# A nanobody against a LysR-type helix-turn-helix domain

The starting design is a nanobody that sits with all three CDR loops against an HTH LysR-type domain-containing protein from Microbulbifer sp. A4B17. Structures and binding outcomes here are predictions drawn from a modeled interface, not measurements.

Target sequence: MIPSDFQLGPLSAFVSPMRKLPFANLLVTFDAAARHLSFKEAAEELFITPSAVGHQVRALEKEHQTKLFVRLNRYLELTTIGKQYHRKIAGALQSLRRVTSELLDRS

Starting nanobody, numbered sequentially along the chain: QVQLVESGGGLVQAGGSLRLSCAASGNIDDDYIMGWYRQTPGSQRELVATIEFDYITGAGNTNYVDSVKGRFTISGDNAKNTVYLQMSSLKPEDTAVYYCNLQYYDDDTGGLEHYWGQGTQVTVSS

Predicted complex (target, then binder):
Amino acid sequence: MIPSDFQLGPLSAFVSPMRKLPFANLLVTFDAAARHLSFKEAAEELFITPSAVGHQVRALEKEHQTKLFVRLNRYLELTTIGKQYHRKIAGALQSLRRVTSELLDRS
Amino acid sequence: QVQLVESGGGLVQAGGSLRLSCAASGNIDDDYIMGWYRQTPGSQRELVATIEFDYITGAGNTNYVDSVKGRFTISGDNAKNTVYLQMSSLKPEDTAVYYCNLQYYDDDTGGLEHYWGQGTQVTVSS
């Protein structure tokens, strides 16, 4: 069903686009990378390569047009925006894990 | 694989100017640092100047060794993947082999890796 803010009437023939969410794997990868501050350790947790972690993090940064990590220092660090985003994403992922666990505990 | 091609070296009299250029070939879809180091026989390579590139913003911070501040200027041309070192007020002490350098974050090692050009000779006569 088209939401009430979408219009096909006399004022406009177009529909306002819905804000797109990143693919869930990008958010899961970002969360792991943010917790470890290491693409290698995140890759070990996720059973993928460090190069795949790097690519997914960069895909997320490009989609948001903002840097989430500082890479050119001695250690990988989160940017200020990256820290703020991670706190919100970690909470959202925890909620998704909780509802999934509640479903599976019914067996 | 990234390759670096330097040009612009040569012989110049003290007080003169040269412009070095370094073009990076290959795909760089991440942050990187480019710059110049120099080396005389029997010494380690020393930093001369660097410029950082942010793959989202394109903005670049520059850094210089104190001995060249006010005389050398590093700049970049993102469209050509090229950096330049404008050297002015050259001194005999600036005589060295100048190496282009690329630092690129390696996802596998988790650190910055160095890639080097072949070097170009700069000779400043008194």

Aspartates in CDR1 and CDR2 pair with target Arg58, Lys62, Lys67 and Arg71. Binder Tyr55 and Ile56 lie where a target helix runs into a loop, while binder Ile33 and Leu112 meet target Leu72. CDR3 also reaches target Phe39 and Ser51. Each round makes mutations in the parent sequence, the best nanobody so far.

## CDR1 and its neighbors

Round 1 changes Tyr32 to Gly and Ile33 to Tyr. The original tyrosine grazes target Leu72, and the isoleucine rests against it. Computed binding goes down. Neither replacement keeps a steady contact, and lost packing around Leu72 probably outweighs new CDR3 backbone hydrogen bonds to target Asn73 and Arg74.

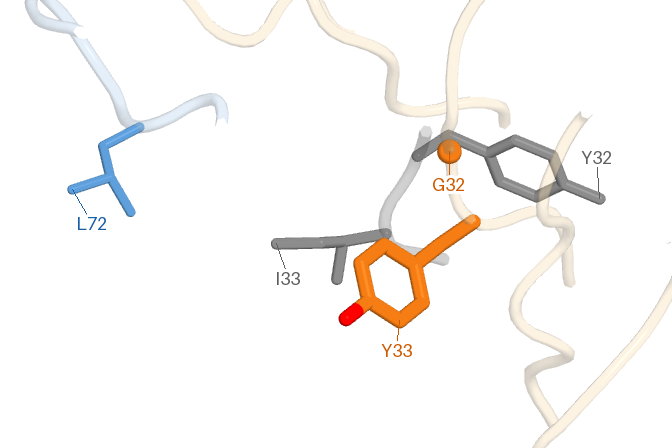
Tyr32 to Gly and Ile33 to Tyr near target Leu72, with old side chains gray, new ones orange and target residues blue. Throughout, dashed lines are the polar contacts of just the one model drawn; the text counts only contacts that most of the models share.

Round 2 pairs Asp29 to Gly with Asp107 to Gln. Asp29 forms a salt bridge with target Lys62 and a backbone hydrogen bond to Arg58; Asp107 pairs with that arginine and touches target Ser51. The result is lower computed binding. Gly29 disengages, and Gln107 lies against target Phe39 and Pro50. Removing both acids from a basic surface may be the cost.

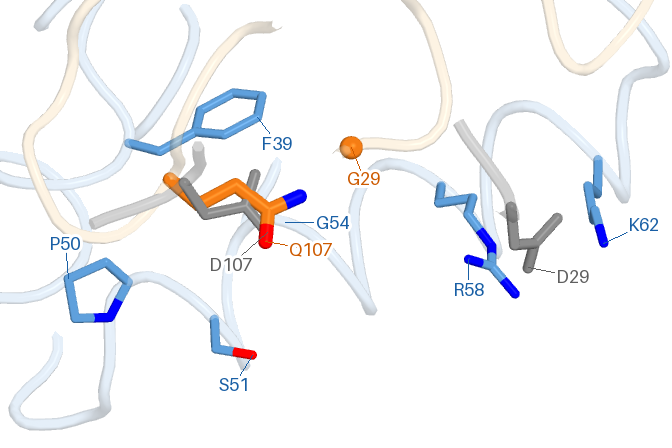
Asp29 to Gly and Asp107 to Gln, with target Phe39, Pro50, Arg58 and Lys62.

## CDR2 and CDR3 across the basic face

In round 3, the mutations are Tyr55 to Glu and Leu112 to Trp. Tyr55 lies along target Arg58, Lys62 and Lys67 and hydrogen-bonds to Glu61, while Leu112 touches target Leu72. Computed binding falls sharply, and the nanobody cannot be placed reliably. Glutamate might repel target Glu61, or tryptophan might crowd Leu72.

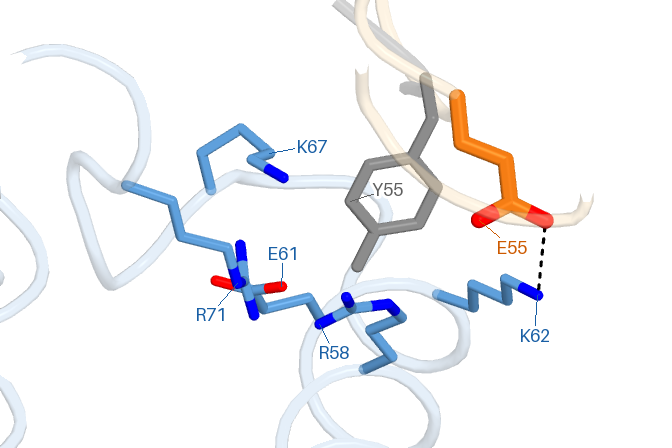
Tyr55 to Glu among target Arg58, Glu61, Lys62 and Lys67.

Round 4 takes Tyr55 to Arg and Asp107 to Lys, replacing residues that both contact target Arg58. Computed binding goes far down, with no trustworthy pose. Repulsion between the added positive charges and this basic face is a likely cause.

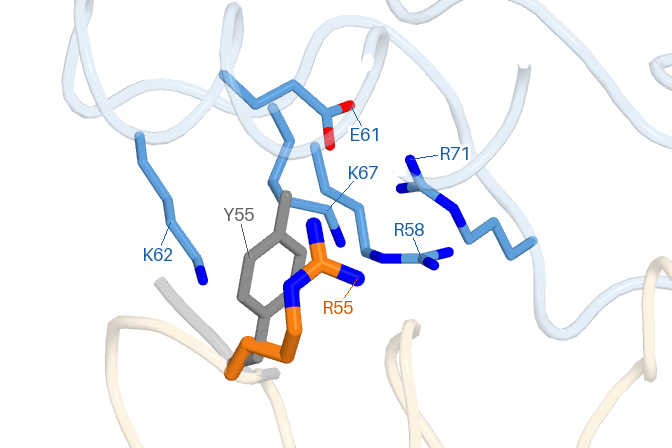
Tyr55 to Arg, overlaid on the parent pose, with target Arg58, Glu61, Lys62 and Lys67.

Asp54 to Asn and Leu112 to Gln make up round 5. The aspartate forms a salt bridge with target Lys67, and the leucine sits against target Leu72. Computed binding drops. Asn54 still touches the lysine but cannot pair with its charge, and Gln112 makes no lasting contact. Either loss could be responsible.

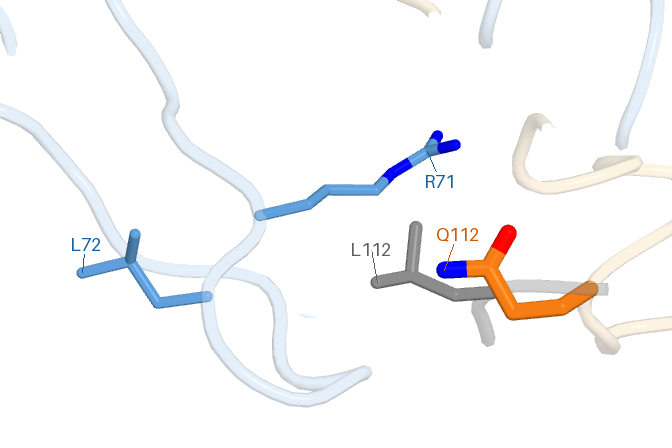
Leu112 to Gln beside target Arg71 and Leu72.

Round 6 introduces Tyr32 to Leu and Asp108 to Leu. Tyr32 only brushes target Leu72, as Asp108 does target Pro50 and Ser51. A large fall in computed binding follows, and the pose becomes uncertain. Such light contacts do not explain it; loop shape or overall charge may matter.

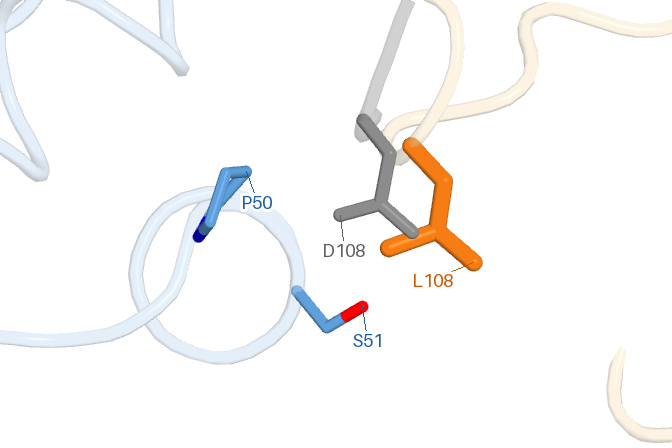
Asp108 to Leu near target Pro50 and Ser51.

Round 7 combines Ile56 to Lys with Asp107 to Asn. Ile56 nestles among target Glu61, Lys62, Gln65 and Lys67, and Asp107 pairs with target Arg58. Computed binding goes down steeply, leaving no dependable placement. The new lysine plausibly meets repulsion from the target's lysines, while asparagine gives up a complementary charge.

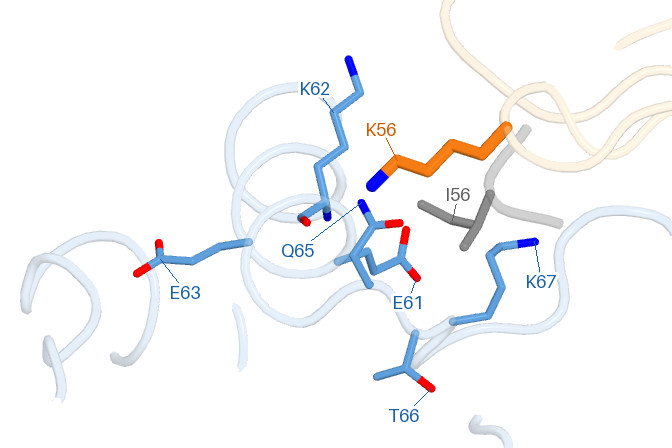
Ile56 to Lys, overlaid on the parent pose, with target Glu61, Lys62, Gln65 and Lys67.

In round 8, Asp54 to Tyr replaces a partner of target Lys67, and Tyr105 to Glu replaces a ring lying against target Phe39 and Arg71. Computed binding plunges. With no reliable pose to inspect, the suspected causes are the missing salt bridge and an acid placed beside nonpolar Phe39.

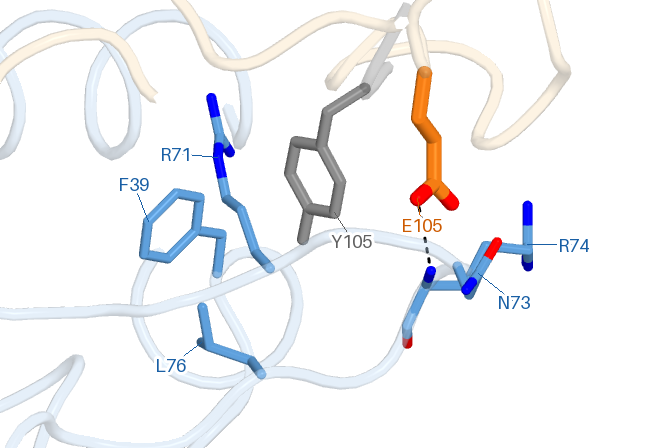
Tyr105 to Glu near target Phe39, Arg71 and Leu76.

Round 9 tests Phe53 to Asp and Leu112 to Gly. Phe53 has no stable target contact, whereas Leu112 meets target Leu72. Computed binding is far lower, and the binding mode is unresolved. Glycine removes the packing side chain, and Phe53 may have been supporting the shape of CDR2.

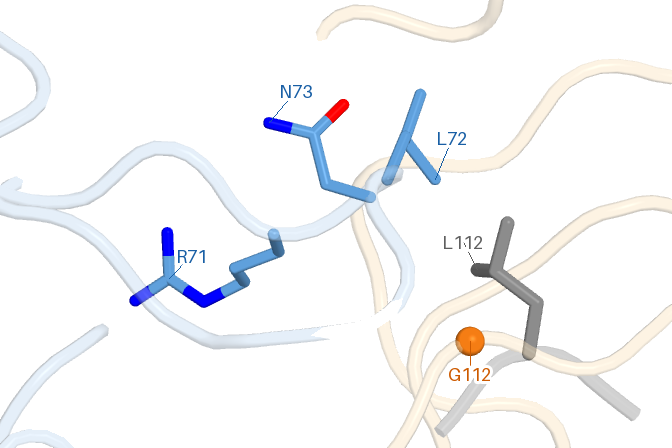
Leu112 to Gly beside target Arg71, Leu72 and Asn73.

Round 10 brings Glu52 to Asn, at a position with no steady target contact, and Asp107 to Val, at one touching target Ser51 and Arg58. Computed binding holds about level. Asn52 stays uninvolved, while Val107 rests on target Pro50 and Ser51. Binder Asp29 switches its salt bridge from target Lys62 to Arg58, which may help cover for the missing acid. The parent sequence is kept.

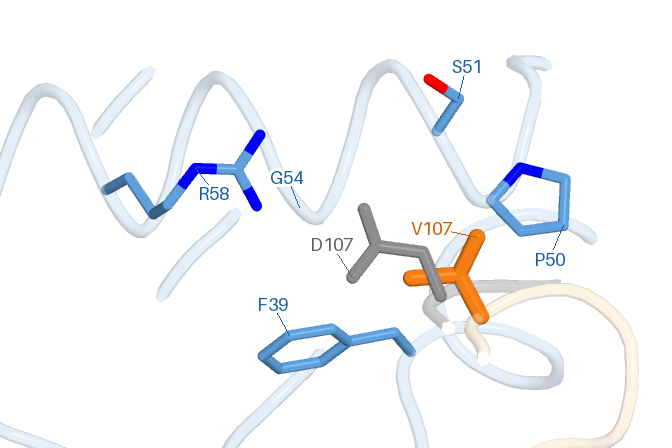
Asp107 to Val with target Pro50, Ser51 and Arg58.

Round 11 changes Tyr55 to Ser and Tyr105 to Arg. The first ring contacts target Arg58, Glu61, Lys62 and Lys67, the second target Phe39 and Arg71. There is little change in computed binding, and neither mutation is carried forward. Ser55 hydrogen-bonds to target Lys67. Arg105 hydrogen-bonds to the backbone of target Arg71, Asn73 and Arg74 and leans on Tyr75 and Leu76. Gains at this loop may offset the lost Tyr55 packing.

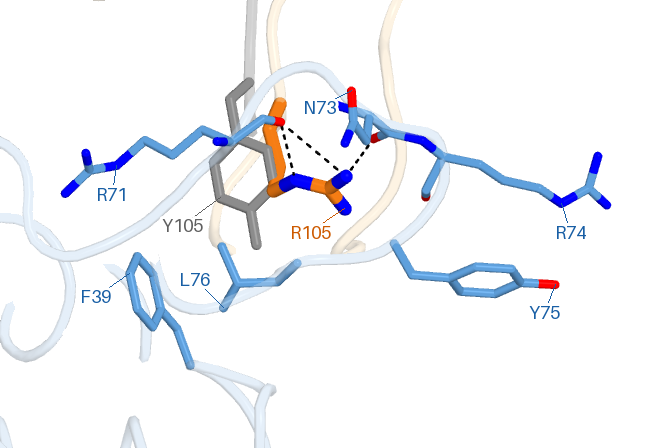
Tyr105 to Arg with target Phe39, Arg71, Asn73, Arg74, Tyr75 and Leu76.

Round 12 applies Asp54 to Tyr and Asp107 to Leu, at acids paired with target Lys67 and Arg58, respectively. Computed binding goes down heavily, and no convincing pose emerges. Since round 10 tolerates losing Asp107, the cause may be the mutation at binder position 54, leucine's larger size, or both salt bridges going together.

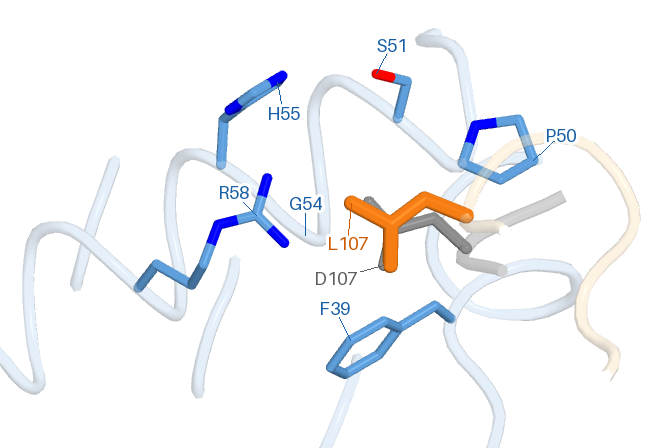
Asp107 to Leu near target Phe39, Pro50, Ser51 and Arg58.

## Around target Phe39, Arg58 and the Arg71 loop

Round 13 joins Asp30 to Ser with Tyr105 to Phe. Asp30 forms salt bridges with target Arg58 and Arg71, and Tyr105 lies on target Phe39 and Arg71. Computed binding goes up, and this becomes the parent sequence. Phe105 keeps the ring's contacts and adds target Leu76, perhaps suiting that nonpolar patch better without the hydroxyl. Ser30 only skims the arginines, but binder Asp31 takes over the salt bridge to Arg71. Neither mutation can be credited alone.

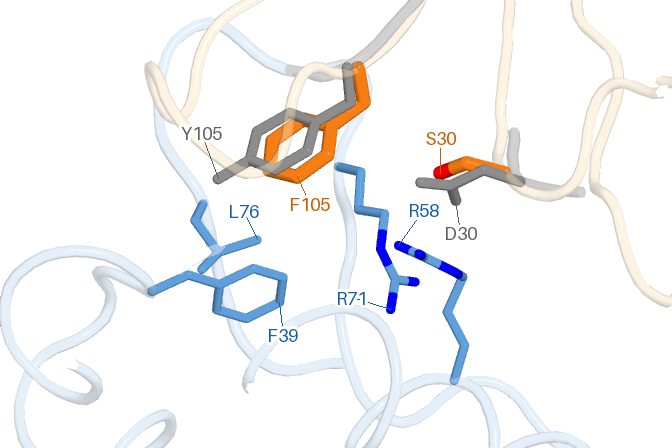
Asp30 to Ser and Tyr105 to Phe with target Phe39, Arg58, Arg71 and Leu76.

In round 14, Ser30 to Ala alters a light contact with target Arg58 and Arg71, and Asp54 to Ser alters a partner of target Lys67. Computed binding drops far below the new parent's. Ala30 grazes Arg58, Ser54 scarcely reaches Lys67, and binder Asp31 loses its bridge to Arg71. Weakened charge pairing is a plausible explanation.

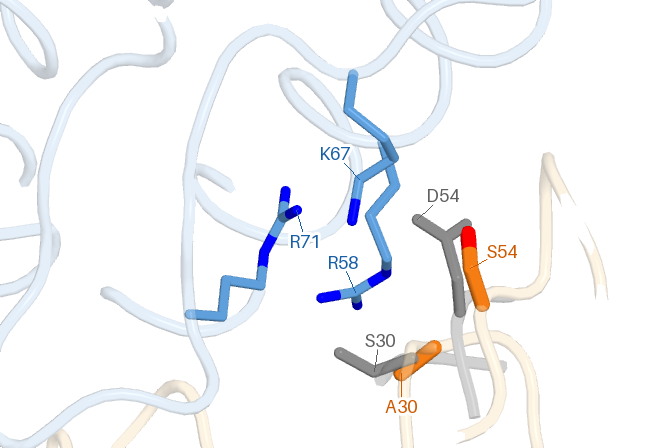
Ser30 to Ala and Asp54 to Ser with target Arg58, Lys67 and Arg71.

Round 15 makes Asp107 to Leu and Asp108 to Leu. Asp107 now touches target Phe39 as well as Arg58, and Asp108 brushes target Lys40, Pro50 and Ser51. The loss in computed binding is large, with the pose left in doubt. Stripping both acids from CDR3 probably reduces its attraction to the basic surface.

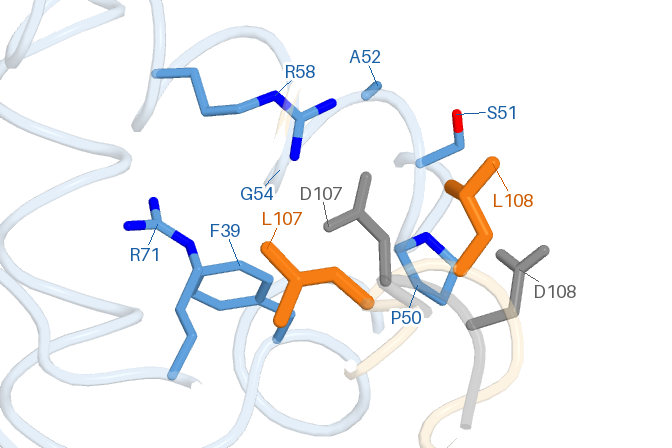
Asp107 to Leu and Asp108 to Leu, overlaid on the parent pose, with target Phe39, Pro50, Ser51 and Arg58.

Round 16 tries Tyr55 to Trp and Ile56 to Glu. Tyr55 spans target Arg58, Glu61, Lys62 and Lys67, and Ile56 here contacts target Glu61, Gln65, Thr66 and Lys67. Computed binding sinks sharply, without a credible placement. The larger ring may fit poorly, and the new acid may repel target Glu61.

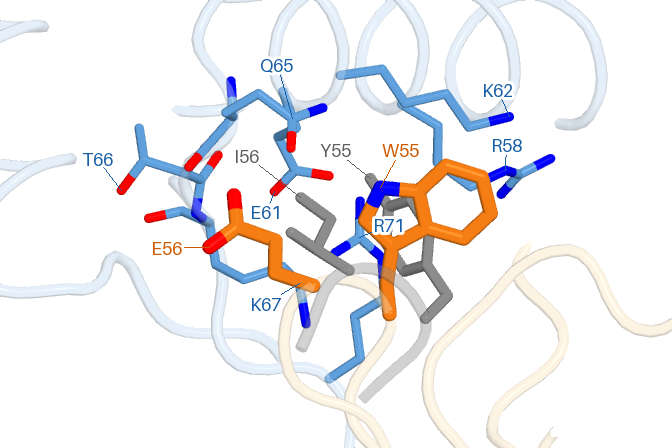
Tyr55 to Trp and Ile56 to Glu, overlaid on the parent pose, with target Arg58, Glu61, Lys62, Gln65 and Lys67.

Round 17 combines Phe105 to Arg with Gly110 to Asp. Phe105 sits against target Phe39, Arg71 and Leu76, while Gly110 has no regular partner. Computed binding rises, and both mutations enter the parent sequence. Arg105 hydrogen-bonds to the backbone of target Arg71, Asn73 and Arg74, as in round 11, and lies against Arg71, Tyr75 and Leu76. Its guanidinium group likely suits the loop's carbonyl oxygens despite the positive charges nearby. Asp110 touches and hydrogen-bonds to target Ser38, so either mutation or both may contribute.

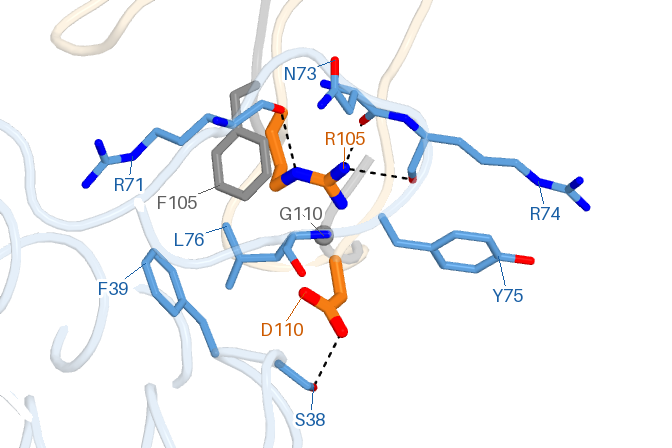
Phe105 to Arg and Gly110 to Asp with target Ser38, Phe39, Arg71, Asn73, Arg74, Tyr75 and Leu76.

## The helix end at target Glu61 and Lys62

In round 18, Tyr55 to Gln replaces the ring spanning target Arg58, Glu61, Lys62 and Lys67, and Leu112 to Phe replaces a contact with target Leu72. Computed binding goes down. Phe112 still meets Leu72, but Gln55 finds no steady partner, which makes the missing tyrosine the likelier cause.

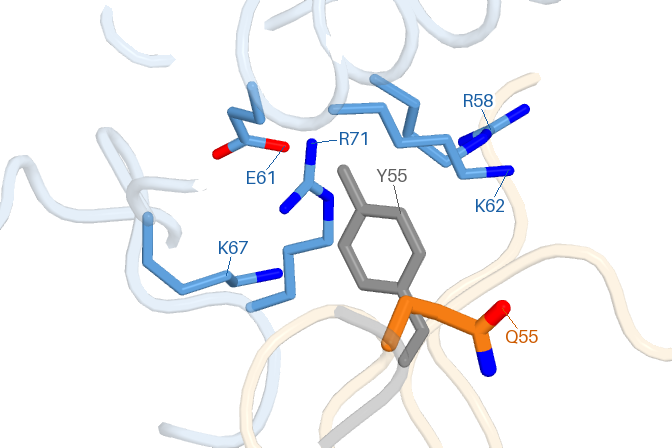
Tyr55 to Gln among target Arg58, Glu61, Lys62 and Lys67.

Round 19 pairs Ser30 to Ala with Tyr55 to Trp. The serine lightly touches target Arg58 and Arg71, and the tyrosine holds its usual place, hydrogen-bonded to target Glu61. Computed binding falls a long way. Trp55 stays against target Arg58 and Lys62 but loses Lys67 and the hydrogen bond, which may account for part of the fall. Ala30, which only grazes Arg58, also features in the large drop of round 14 and may share the blame.

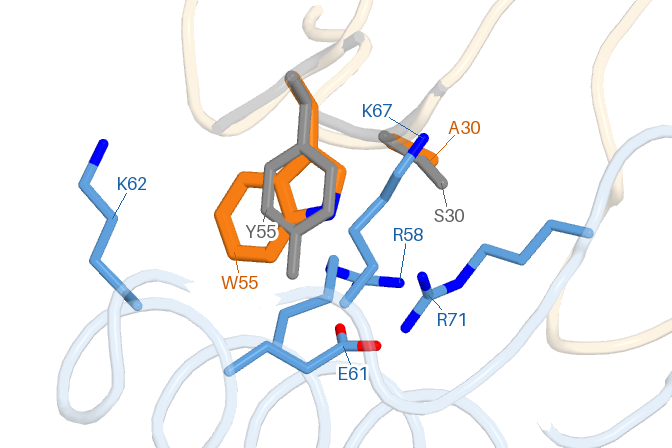
Ser30 to Ala and Tyr55 to Trp with target Arg58, Glu61, Lys62, Lys67 and Arg71.

## The whole interface

The best design comes from round 17 and differs from the start by Asp30 to Ser, Tyr105 to Arg and Gly110 to Asp. Its computed binding is far above that of the starting design, and its interface is predicted with confidence.

Final sequence: QVQLVESGGGLVQAGGSLRLSCAASGNIDSDYIMGWYRQTPGSQRELVATIEFDYITGAGNTNYVDSVKGRFTISGDNAKNTVYLQMSSLKPEDTAVYYCNLQYRDDDTDGLEHYWGQGTQVTVSS

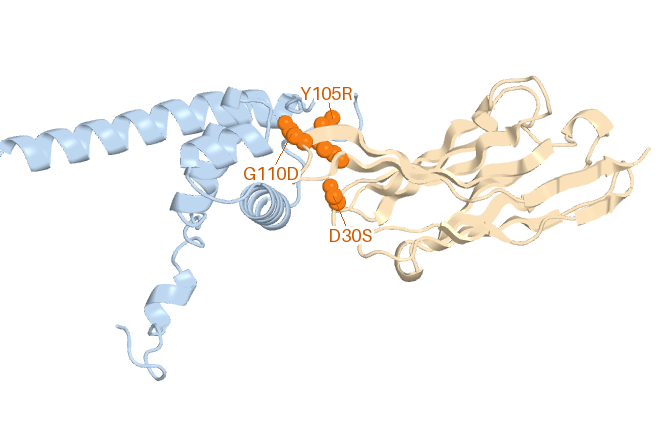
The final complex, with the target pale blue, the binder pale orange and side chains that differ from the start as orange spheres.

Because every round changes a pair of residues, preferences at single positions are inferences. The predictions favor a binder that meets this basic face with acids: Asp31 and Asp54 at target Lys67, and Asp107 at target Arg58, although valine at position 107 is tolerated in one pairing. They favor binder Tyr55 and Ile56 at the helix end, supplying nonpolar packing and a hydrogen bond to target Glu61, and aliphatic Ile33 and Leu112 around target Leu72. In CDR3, the preferred combination is Arg105 donating hydrogen bonds to the target loop's backbone, with Asp110 at target Ser38.

On the binder, the predictions argue against a charge of either sign at position 55 or 56, tryptophan at 55, alanine at 30, leucine at 107 or 108, and any of the tested replacements for Tyr32, Asp54 or Leu112. Added positive charge is favored only where backbone oxygens are placed to receive it.